# Designing a minibinder for a DUF3805 domain-containing protein

The target is a DUF3805 domain-containing protein from unclassified candidate division Zixibacteria.

Target sequence: MITKGDYKLKPYISPCGWYSIHLPENWVVEEDVSLISIYNPLKRVGTLQISVYSVPQDQEPDLVEELAKYLIYRVKIRSKSDLISKIKKEANCAFYEVFTEGHRYFSYWMFFKNYKLFFITYGCAADDFGQEIEIIDQILNSLEVP

Starting binder sequence: MKTVKFGDKVFAIDPETFAQVSFKELEAEVLSAERDGNYFFFTVRHDGKTFSVFKRAWDEEGLEKLRKILEEALR

Predicted complex (target, then binder):
Amino acid sequence: MITKGDYKLKPYISPCGWYSIHLPENWVVEEDVSLISIYNPLKRVGTLQISVYSVPQDQEPDLVEELAKYLIYRVKIRSKSDLISKIKKEANCAFYEVFTEGHRYFSYWMFFKNYKLFFITYGCAADDFGQEIEIIDQILNSLEVP
Amino acid sequence: MKTVKFGDKVFAIDPETFAQVSFKELEAEVLSAERDGNYFFFTVRHDGKTFSVFKRAWDEEGLEKLRKILEEALR
């Protein structure tokens, strides 16, 4: 049973200062170039990863298209139209989630703000789905792009 | 199979774990390559492991760089 408790969240400023998030004090952030990997070291359920790209100022990406192109080699979808029909789009965010045949759960976000394109991924065992959904949502809702 | 320099800040996907990985600089053997407009997809071998490298061109300079990488990989 997972009880919803108070998380003591701390601010984290990304490499190069391109964005900030709030995450639990005792969670680990591993930085590798401009990719960060975020997880609870005491109970490793899943891993949240954030990568970010600078986009030229005269460009506005089609988030559904960008996400579909990123996922085409990771999901065995017969056509791009099948993948696009399953991507959910809201405002500045495109979202896709899947339970794989390997008994894993993945969720993917493509988010755009202030000329930064974010590719955000979360993965866990399928049996662990839901355990971190609220805290991952809190972390991502705290994302700020100056 | 050709070894190609992809440059710096290369993001890839580990197809076994579906996790994002990054390379400060990547030089890797290209096993396959595809292009769809401004999008370039490479399957590479690096240090005995296979990765999926995805590249996207935003302007003509980026497109020319990726076109050259693709040309080298397919030689």

All structures and effects on binding described here are computed predictions, not laboratory measurements.

## Design 1

What happens when the binder's strands take p.Gln20Leu, p.Tyr39Arg and p.Phe54Val? Binding is predicted to weaken greatly, so the starting sequence remains the baseline, the design on which mutations are tried.

Binder Gln20 hydrogen-bonds to target Ser51, Thr121 and the backbones of Gln49 and Phe119, which a leucine side chain cannot do. On a target helix, binder Tyr39 meets Glu66 and Lys69, while binder Phe54 covers Lys69 and Tyr70. Arginine might repel that lysine, but the variant has no reliable placement to check.

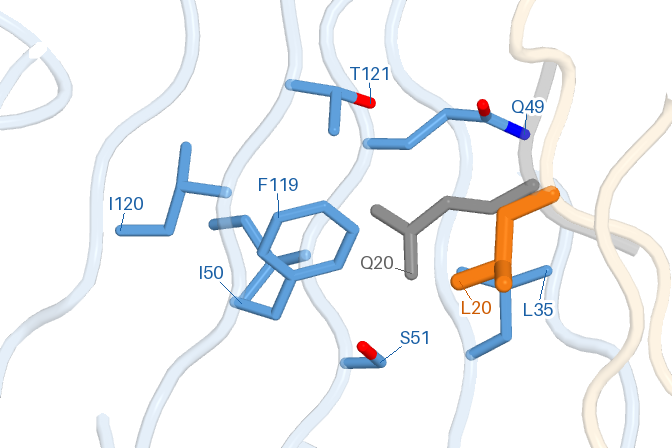
Binder p.Gln20Leu is overlaid on the baseline pose, old side chain gray and new orange, with target residues including Gln49, Ser51 and Thr121 in blue. Each close-up shows one of several predicted models, with close polar atoms joined by dashes; the discussion ignores those that don't recur across predictions.

## Design 2

How do the strand mutations p.Asp36Ala and p.Phe41Asp fare? They are computed to be highly unfavorable, and the baseline stands.

Binder Asp36 forms a salt bridge with target Lys69, and binder Phe41 rests against target Lys69 and Tyr73. The variant cannot be placed with confidence, plausibly because it gives up both a charge pair and an aromatic surface.

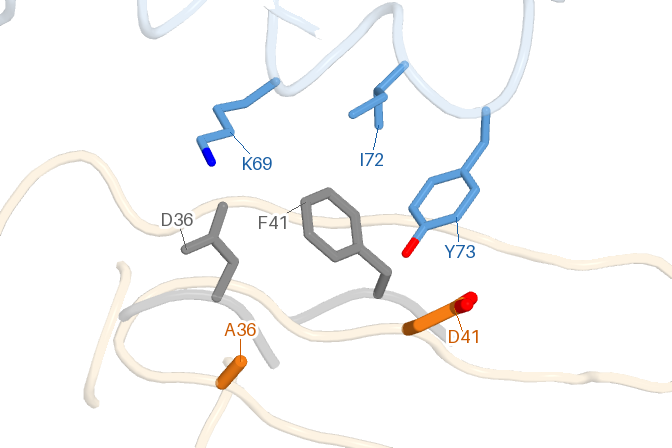
Binder p.Phe41Asp and p.Asp36Ala are overlaid on the baseline pose beside target Lys69, Ile72 and Tyr73.

## Design 3

What follows from p.Phe11Val and p.Ile13Phe in the binder's second strand? The pair is predicted to strengthen binding and enters the baseline.

Binder Phe11 lies against target Ser34, Leu35, Ser51 and Tyr53, whereas valine only grazes the last three. Binder Phe13 keeps isoleucine's contact with target Arg74. Nearby, binder Phe18 trades its packing against target Arg74 for Val75, Thr100 and a backbone hydrogen bond with Tyr108, so the benefit may be indirect.

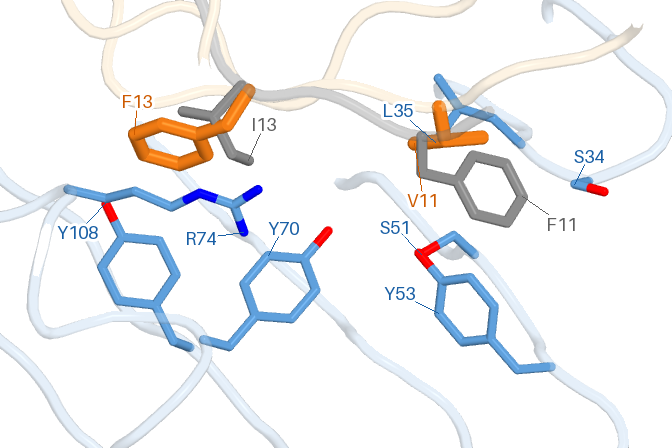
Binder p.Phe11Val and p.Ile13Phe appear with target Leu35, Ser51, Tyr53 and Arg74.

## Design 4

What do p.Phe18Met and p.Ser22Leu do in the third strand? This design is expected to be a much weaker binder and is set aside.

In the baseline, binder Phe18 contacts target Val75, Thr100 and Phe106, and binder Ser22 hydrogen-bonds to target Asp32. Leucine replaces that small hydroxyl group with nonpolar bulk beside an acid. This may be costly, although no dependable pose emerges to show it.

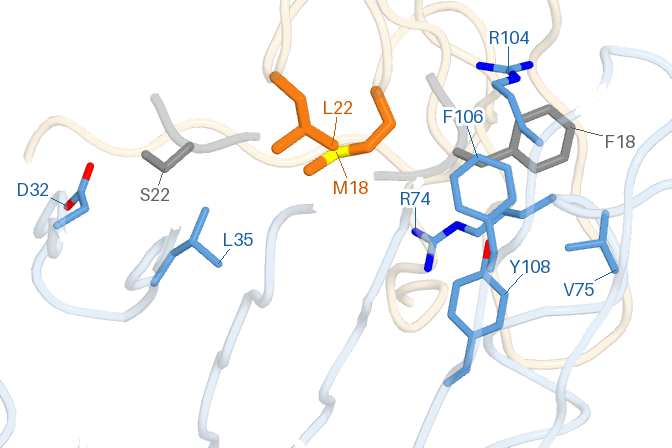
Binder p.Phe18Met and p.Ser22Leu are overlaid on the baseline pose near target Asp32, Leu35 and Phe106.

## Design 5

Where do p.Ala19Phe and p.Glu60Lys lead? The result is superior by the score, and both are carried forward.

In the third strand, binder Ala19 hardly reaches target Gln49. Phenylalanine spreads across target Thr47, Gln49, Phe106, Thr121 and Gly123, where glycine's lack of a side chain may leave room for a ring. Binder position 60, in a helix, makes no lasting contact before or after. Phe19 is thus the likelier contributor, though it is not tested alone.

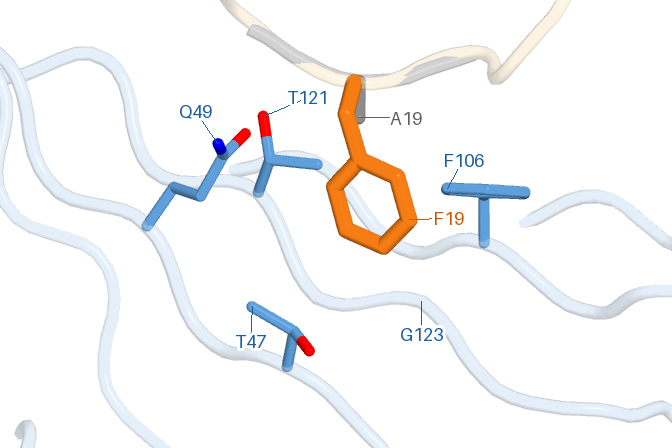
Binder p.Ala19Phe appears with target Thr47, Gln49, Phe106, Thr121 and Gly123.

## Design 6

What if the third strand takes p.Phe18Met, p.Phe19Asn and p.Gln20Phe? Binding is predicted to weaken sharply, and none is kept.

Binder Met18 retains only target Phe106, and binder Asn19 merely brushes target Gln49, vacating the patch the ring covers. Binder Phe20 adds packing, including against target Tyr70, but loses the hydrogen bonds to Ser51, Thr121 and the Phe119 backbone. The added surface apparently cannot repay these combined losses.

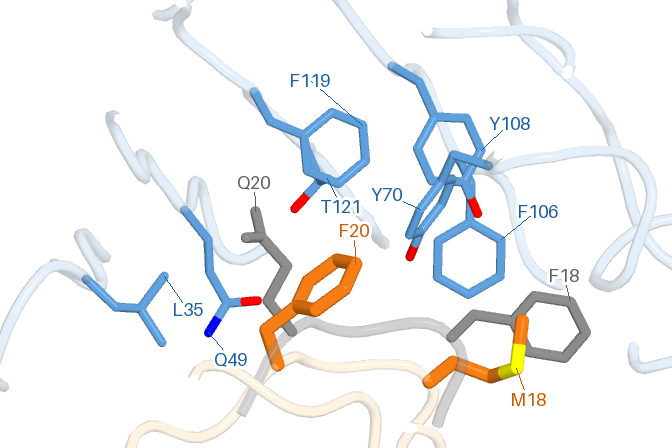
Binder p.Gln20Phe and p.Phe18Met are shown among target Gln49, Tyr70, Phe106 and Phe119.

## Design 7

How does the binder respond to p.Phe18Val and p.Phe41Val? The pair is computed to be very unfavorable, leaving the baseline unchanged.

Binder Val18 still touches target Phe106 but loses Val75, Thr100, Arg104 and the bond with Tyr108. Binder Val41 keeps target Tyr73 and loses Lys69. Short, branched valine probably lacks the reach of the rings it replaces.

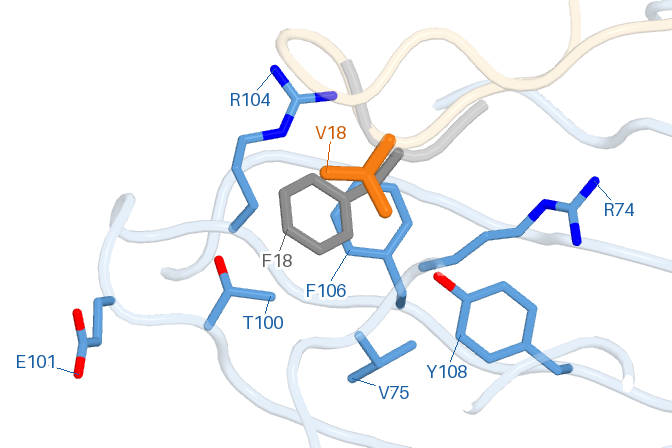
Binder p.Phe18Val is shown with target Val75, Thr100, Arg104, Phe106 and Tyr108.

## Design 8

What comes of p.Glu16Lys, p.Phe41Ala and p.Trp58Glu? The design is far inferior by the score and is dropped.

From a binder loop, Trp58 lies against target Val55, Pro56, Gln59, Pro61 and Leu117, a mostly nonpolar patch that should suit glutamate poorly. Alanine also removes the ring of binder Phe41. Binder Glu16 has a backbone hydrogen bond with target Arg104, whose charge could repel lysine. With the variant's placement uncertain, each explanation remains an inference.

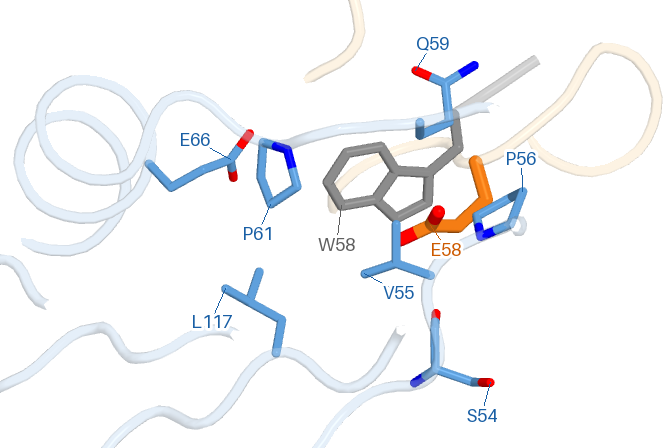
Binder p.Trp58Glu is overlaid on the baseline pose by target Val55, Pro56, Pro61 and Leu117.

## Design 9

What about p.Val11Leu, p.Ser22Tyr and p.Arg56Tyr, each in a different strand? A much weaker binder is expected, so the baseline holds.

Binder Val11 contacts target Ser34 and Ser51, binder Ser22 bonds to target Asp32, and binder Arg56 pairs with target Glu66. Tyrosine cannot preserve that salt bridge, and the larger residues at 11 and 22 may crowd the interface. No trustworthy pose is available to distinguish these effects.

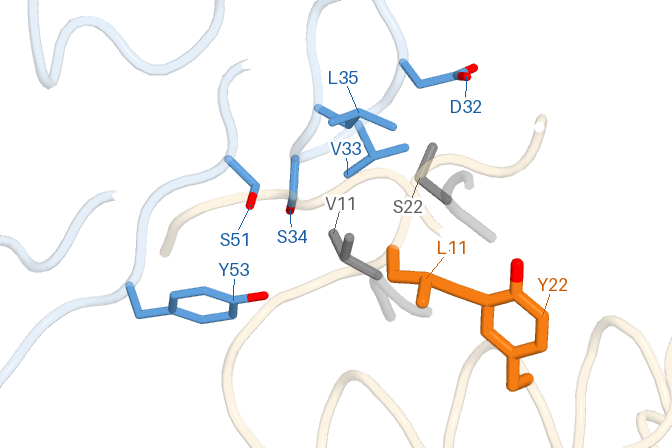
Binder p.Ser22Tyr and p.Val11Leu are overlaid on the baseline pose near target Asp32, Ser34, Leu35 and Ser51.

## Design 10

What is the effect of p.Lys9Pro and p.Pro15Asn in loops, with p.Gln20Arg in the third strand? Together they are computed to be favorable and join the baseline.

Binder Arg20 preserves glutamine's hydrogen bonds, adds one to the backbone of target Gln49, and presses against target Gln49 and Thr121. A long chain ending in hydrogen-bond donors seems to suit this partly polar site. Binder Asn15 gains a hydrogen bond to target Arg74, while binder Pro9 keeps the contact with target Val33. Binder Phe13 also picks up target Tyr70 and Phe119, so credit cannot go to any single change.

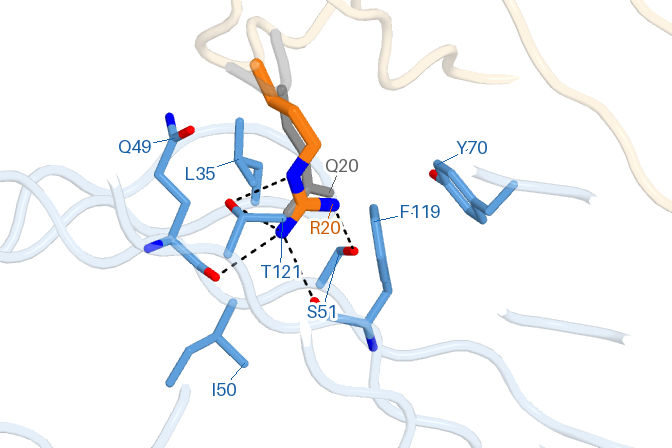
Binder p.Gln20Arg appears among target Leu35, Gln49, Ser51, Phe119 and Thr121.

## Design 11

How do the strand mutations p.Phe13Gln, p.Phe54Met and p.Arg56Met turn out? They are predicted to weaken binding greatly and are discarded.

Binder Gln13 hydrogen-bonds to target Tyr70 and the Arg74 backbone but loses the ring's contacts with Tyr108 and Phe119. Binder Met54 lets go of target Lys69, and binder Met56 exchanges the salt bridge to target Glu66 for contact with Tyr53. The new hydrogen bonds seem insufficient to replace the lost packing and charge pairing.

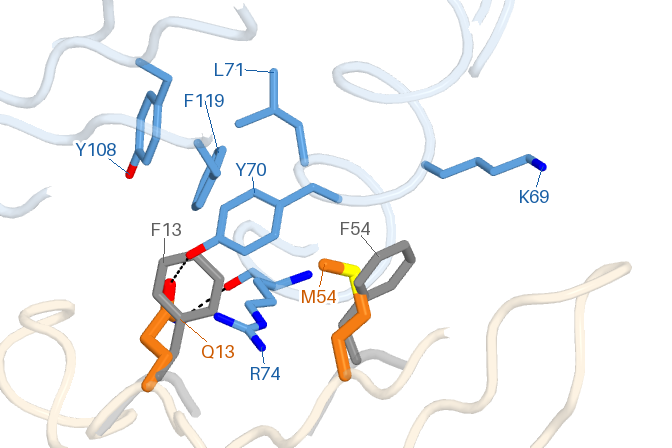
Binder p.Phe13Gln and p.Phe54Met are drawn with target Lys69, Tyr70, Arg74, Tyr108 and Phe119.

## Design 12

What results from p.Phe18Met and p.Val21Ala in the third strand? Predicted binding is about the same, and the baseline is retained.

Binder Met18 touches target Arg74 and Phe106 just as phenylalanine does, and binder position 21 only skims target Leu35 either way. The earlier losses involving p.Phe18Met may therefore owe more to its companion mutations, although Phe18 has different contacts in those baselines.

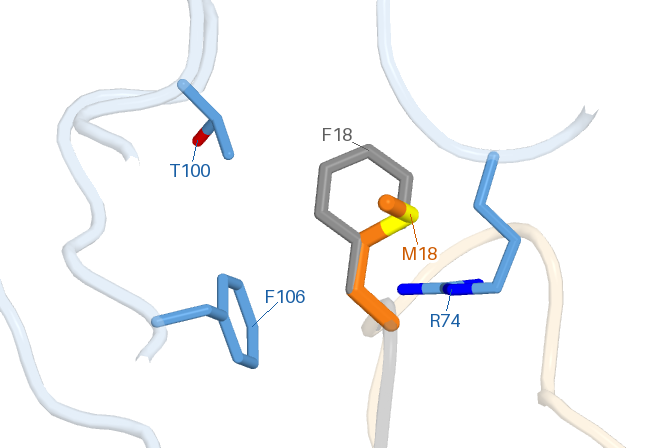
Binder p.Phe18Met is drawn beside target Arg74, Thr100 and Phe106.

## Design 13

Where do the strand mutations p.Glu34Phe and p.Phe54Ile leave the binder? It is roughly level by the score, and neither is adopted.

Binder Phe34 stays against target Tyr73 without glutamate's hydrogen bond, and binder Ile54 keeps target Tyr70 but not Lys69. Meanwhile, binder Asp36 gains packing against target Lys69 and a hydrogen bond to Tyr73, which may offset those losses.

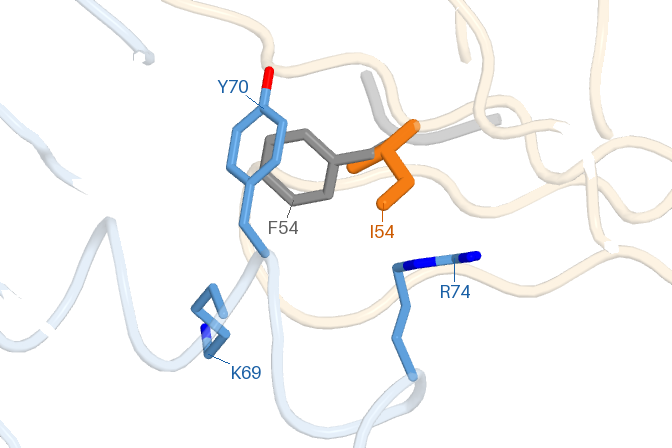
Binder p.Phe54Ile appears beside target Lys69, Tyr70 and Arg74.

## Design 14

What happens with p.Arg20Trp and p.Phe41Leu? This design is expected to be a far weaker binder and is not kept.

Binder Trp20 extends to target Tyr70 and Arg74 but forfeits arginine's side-chain hydrogen bonds. Binder Phe13 loses target Tyr70 and Phe119, perhaps displaced by the bulky indole. Binder Leu41, like valine earlier, holds target Tyr73 but not Lys69.

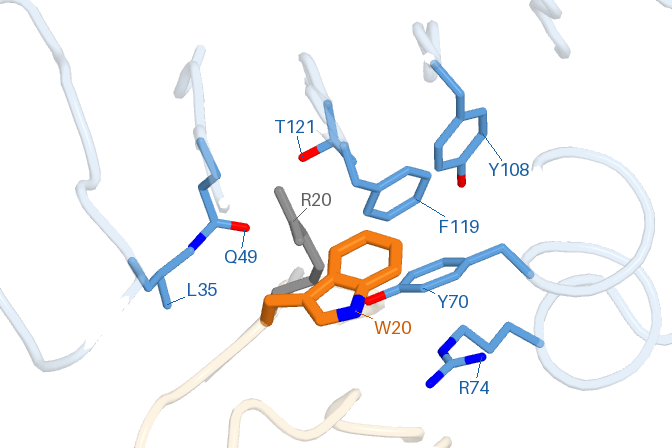
Binder p.Arg20Trp is shown among target Gln49, Tyr70, Arg74, Phe119 and Thr121.

## Design 15

How do p.Arg20Val and the loop mutation p.Lys24Gln compare with the baseline? They are inferior by the score, so it stays in place.

Binder Val20 keeps the backbone hydrogen bond with target Gln49 and contact with Leu35 and Phe119, but its side chain cannot hydrogen-bond. Binder Phe13 again loses target Tyr70 and Phe119. Since binder position 24 touches target Val33 either way, position 20 is the more probable cause.

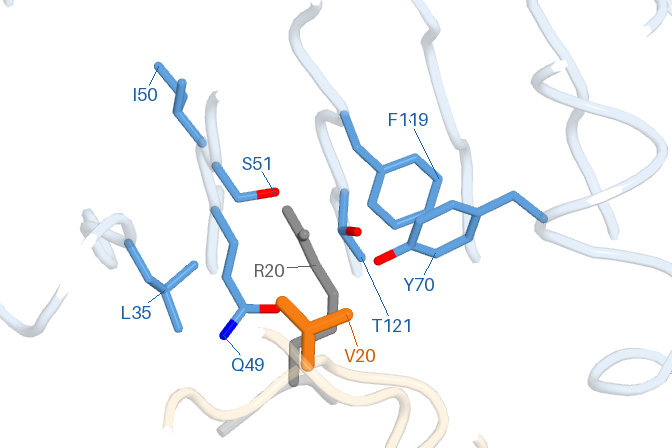
Binder p.Arg20Val is drawn with target Leu35, Gln49, Ser51 and Phe119.

## Design 16

What do p.Phe41Asp and p.Phe54Trp bring? They are predicted to weaken binding, and neither is carried forward.

Binder Asp41 stays against target Tyr73 and gains a salt bridge with Arg74, while binder Trp54 retains target Tyr70. However, neither covers target Lys69, and binder Glu34 loses its hydrogen bond to target Tyr73. The new charge pair apparently does not compensate.

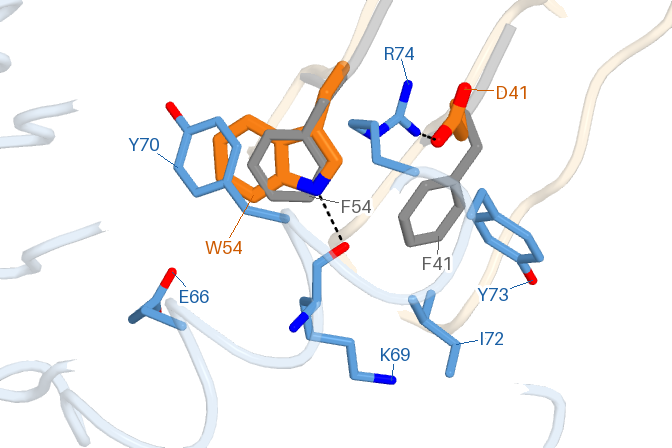
Binder p.Phe54Trp and p.Phe41Asp appear with target Lys69, Tyr70, Tyr73 and Arg74.

## What this target wants from a binder

Design 10 is the best overall and is expected to be a much stronger binder than the start, with a confidently modelled interface. It carries p.Lys9Pro, p.Phe11Val, p.Ile13Phe, p.Pro15Asn, p.Ala19Phe, p.Gln20Arg and p.Glu60Lys.

Final binder sequence: MKTVKFGDPVVAFDNETFFRVSFKELEAEVLSAERDGNYFFFTVRHDGKTFSVFKRAWDKEGLEKLRKILEEALR

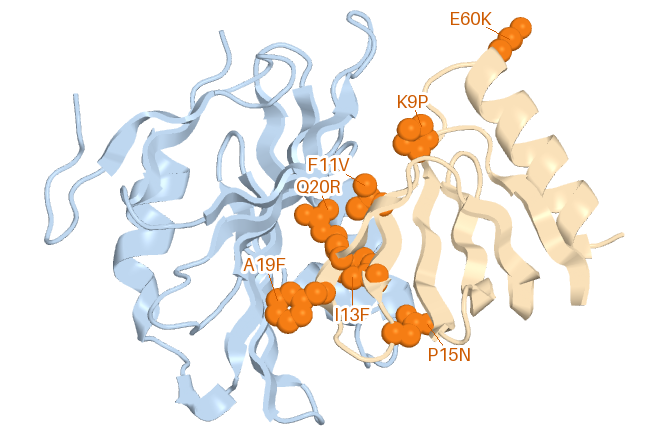
The final complex shows the target in pale blue and the binder in pale orange, with side chains changed from the start as orange spheres.

Because mutations always come in groups here, preferences at single positions are inferred. Against the target's strands, the predictions favor a long hydrogen-bond donor at binder position 20, arginine or glutamine, reaching target Ser51, Thr121 and nearby backbone. Around it they favor binder Phe19 over target Thr47, Phe106 and Gly123, and binder Phe13 against target Tyr70, Arg74, Tyr108 and Phe119. Binder position 18 accepts phenylalanine or methionine, while small, polar serine suits position 22.

Along the target's helix, they favor binder Tyr39 and Arg56 at target Glu66, binder Asp36 and Phe41 at target Lys69, and binder Asn15 at target Arg74. Binder position 54 can meet target Tyr70 with phenylalanine or, in one combination, isoleucine. Binder Trp58 covers the neighboring nonpolar patch.

The predictions disfavor designs that put a hydrophobic residue at binder position 20, enlarge Ser22, remove the charge of Arg56, or strip the rings from positions 13, 19, 41 or 58, even when new contacts appear in exchange.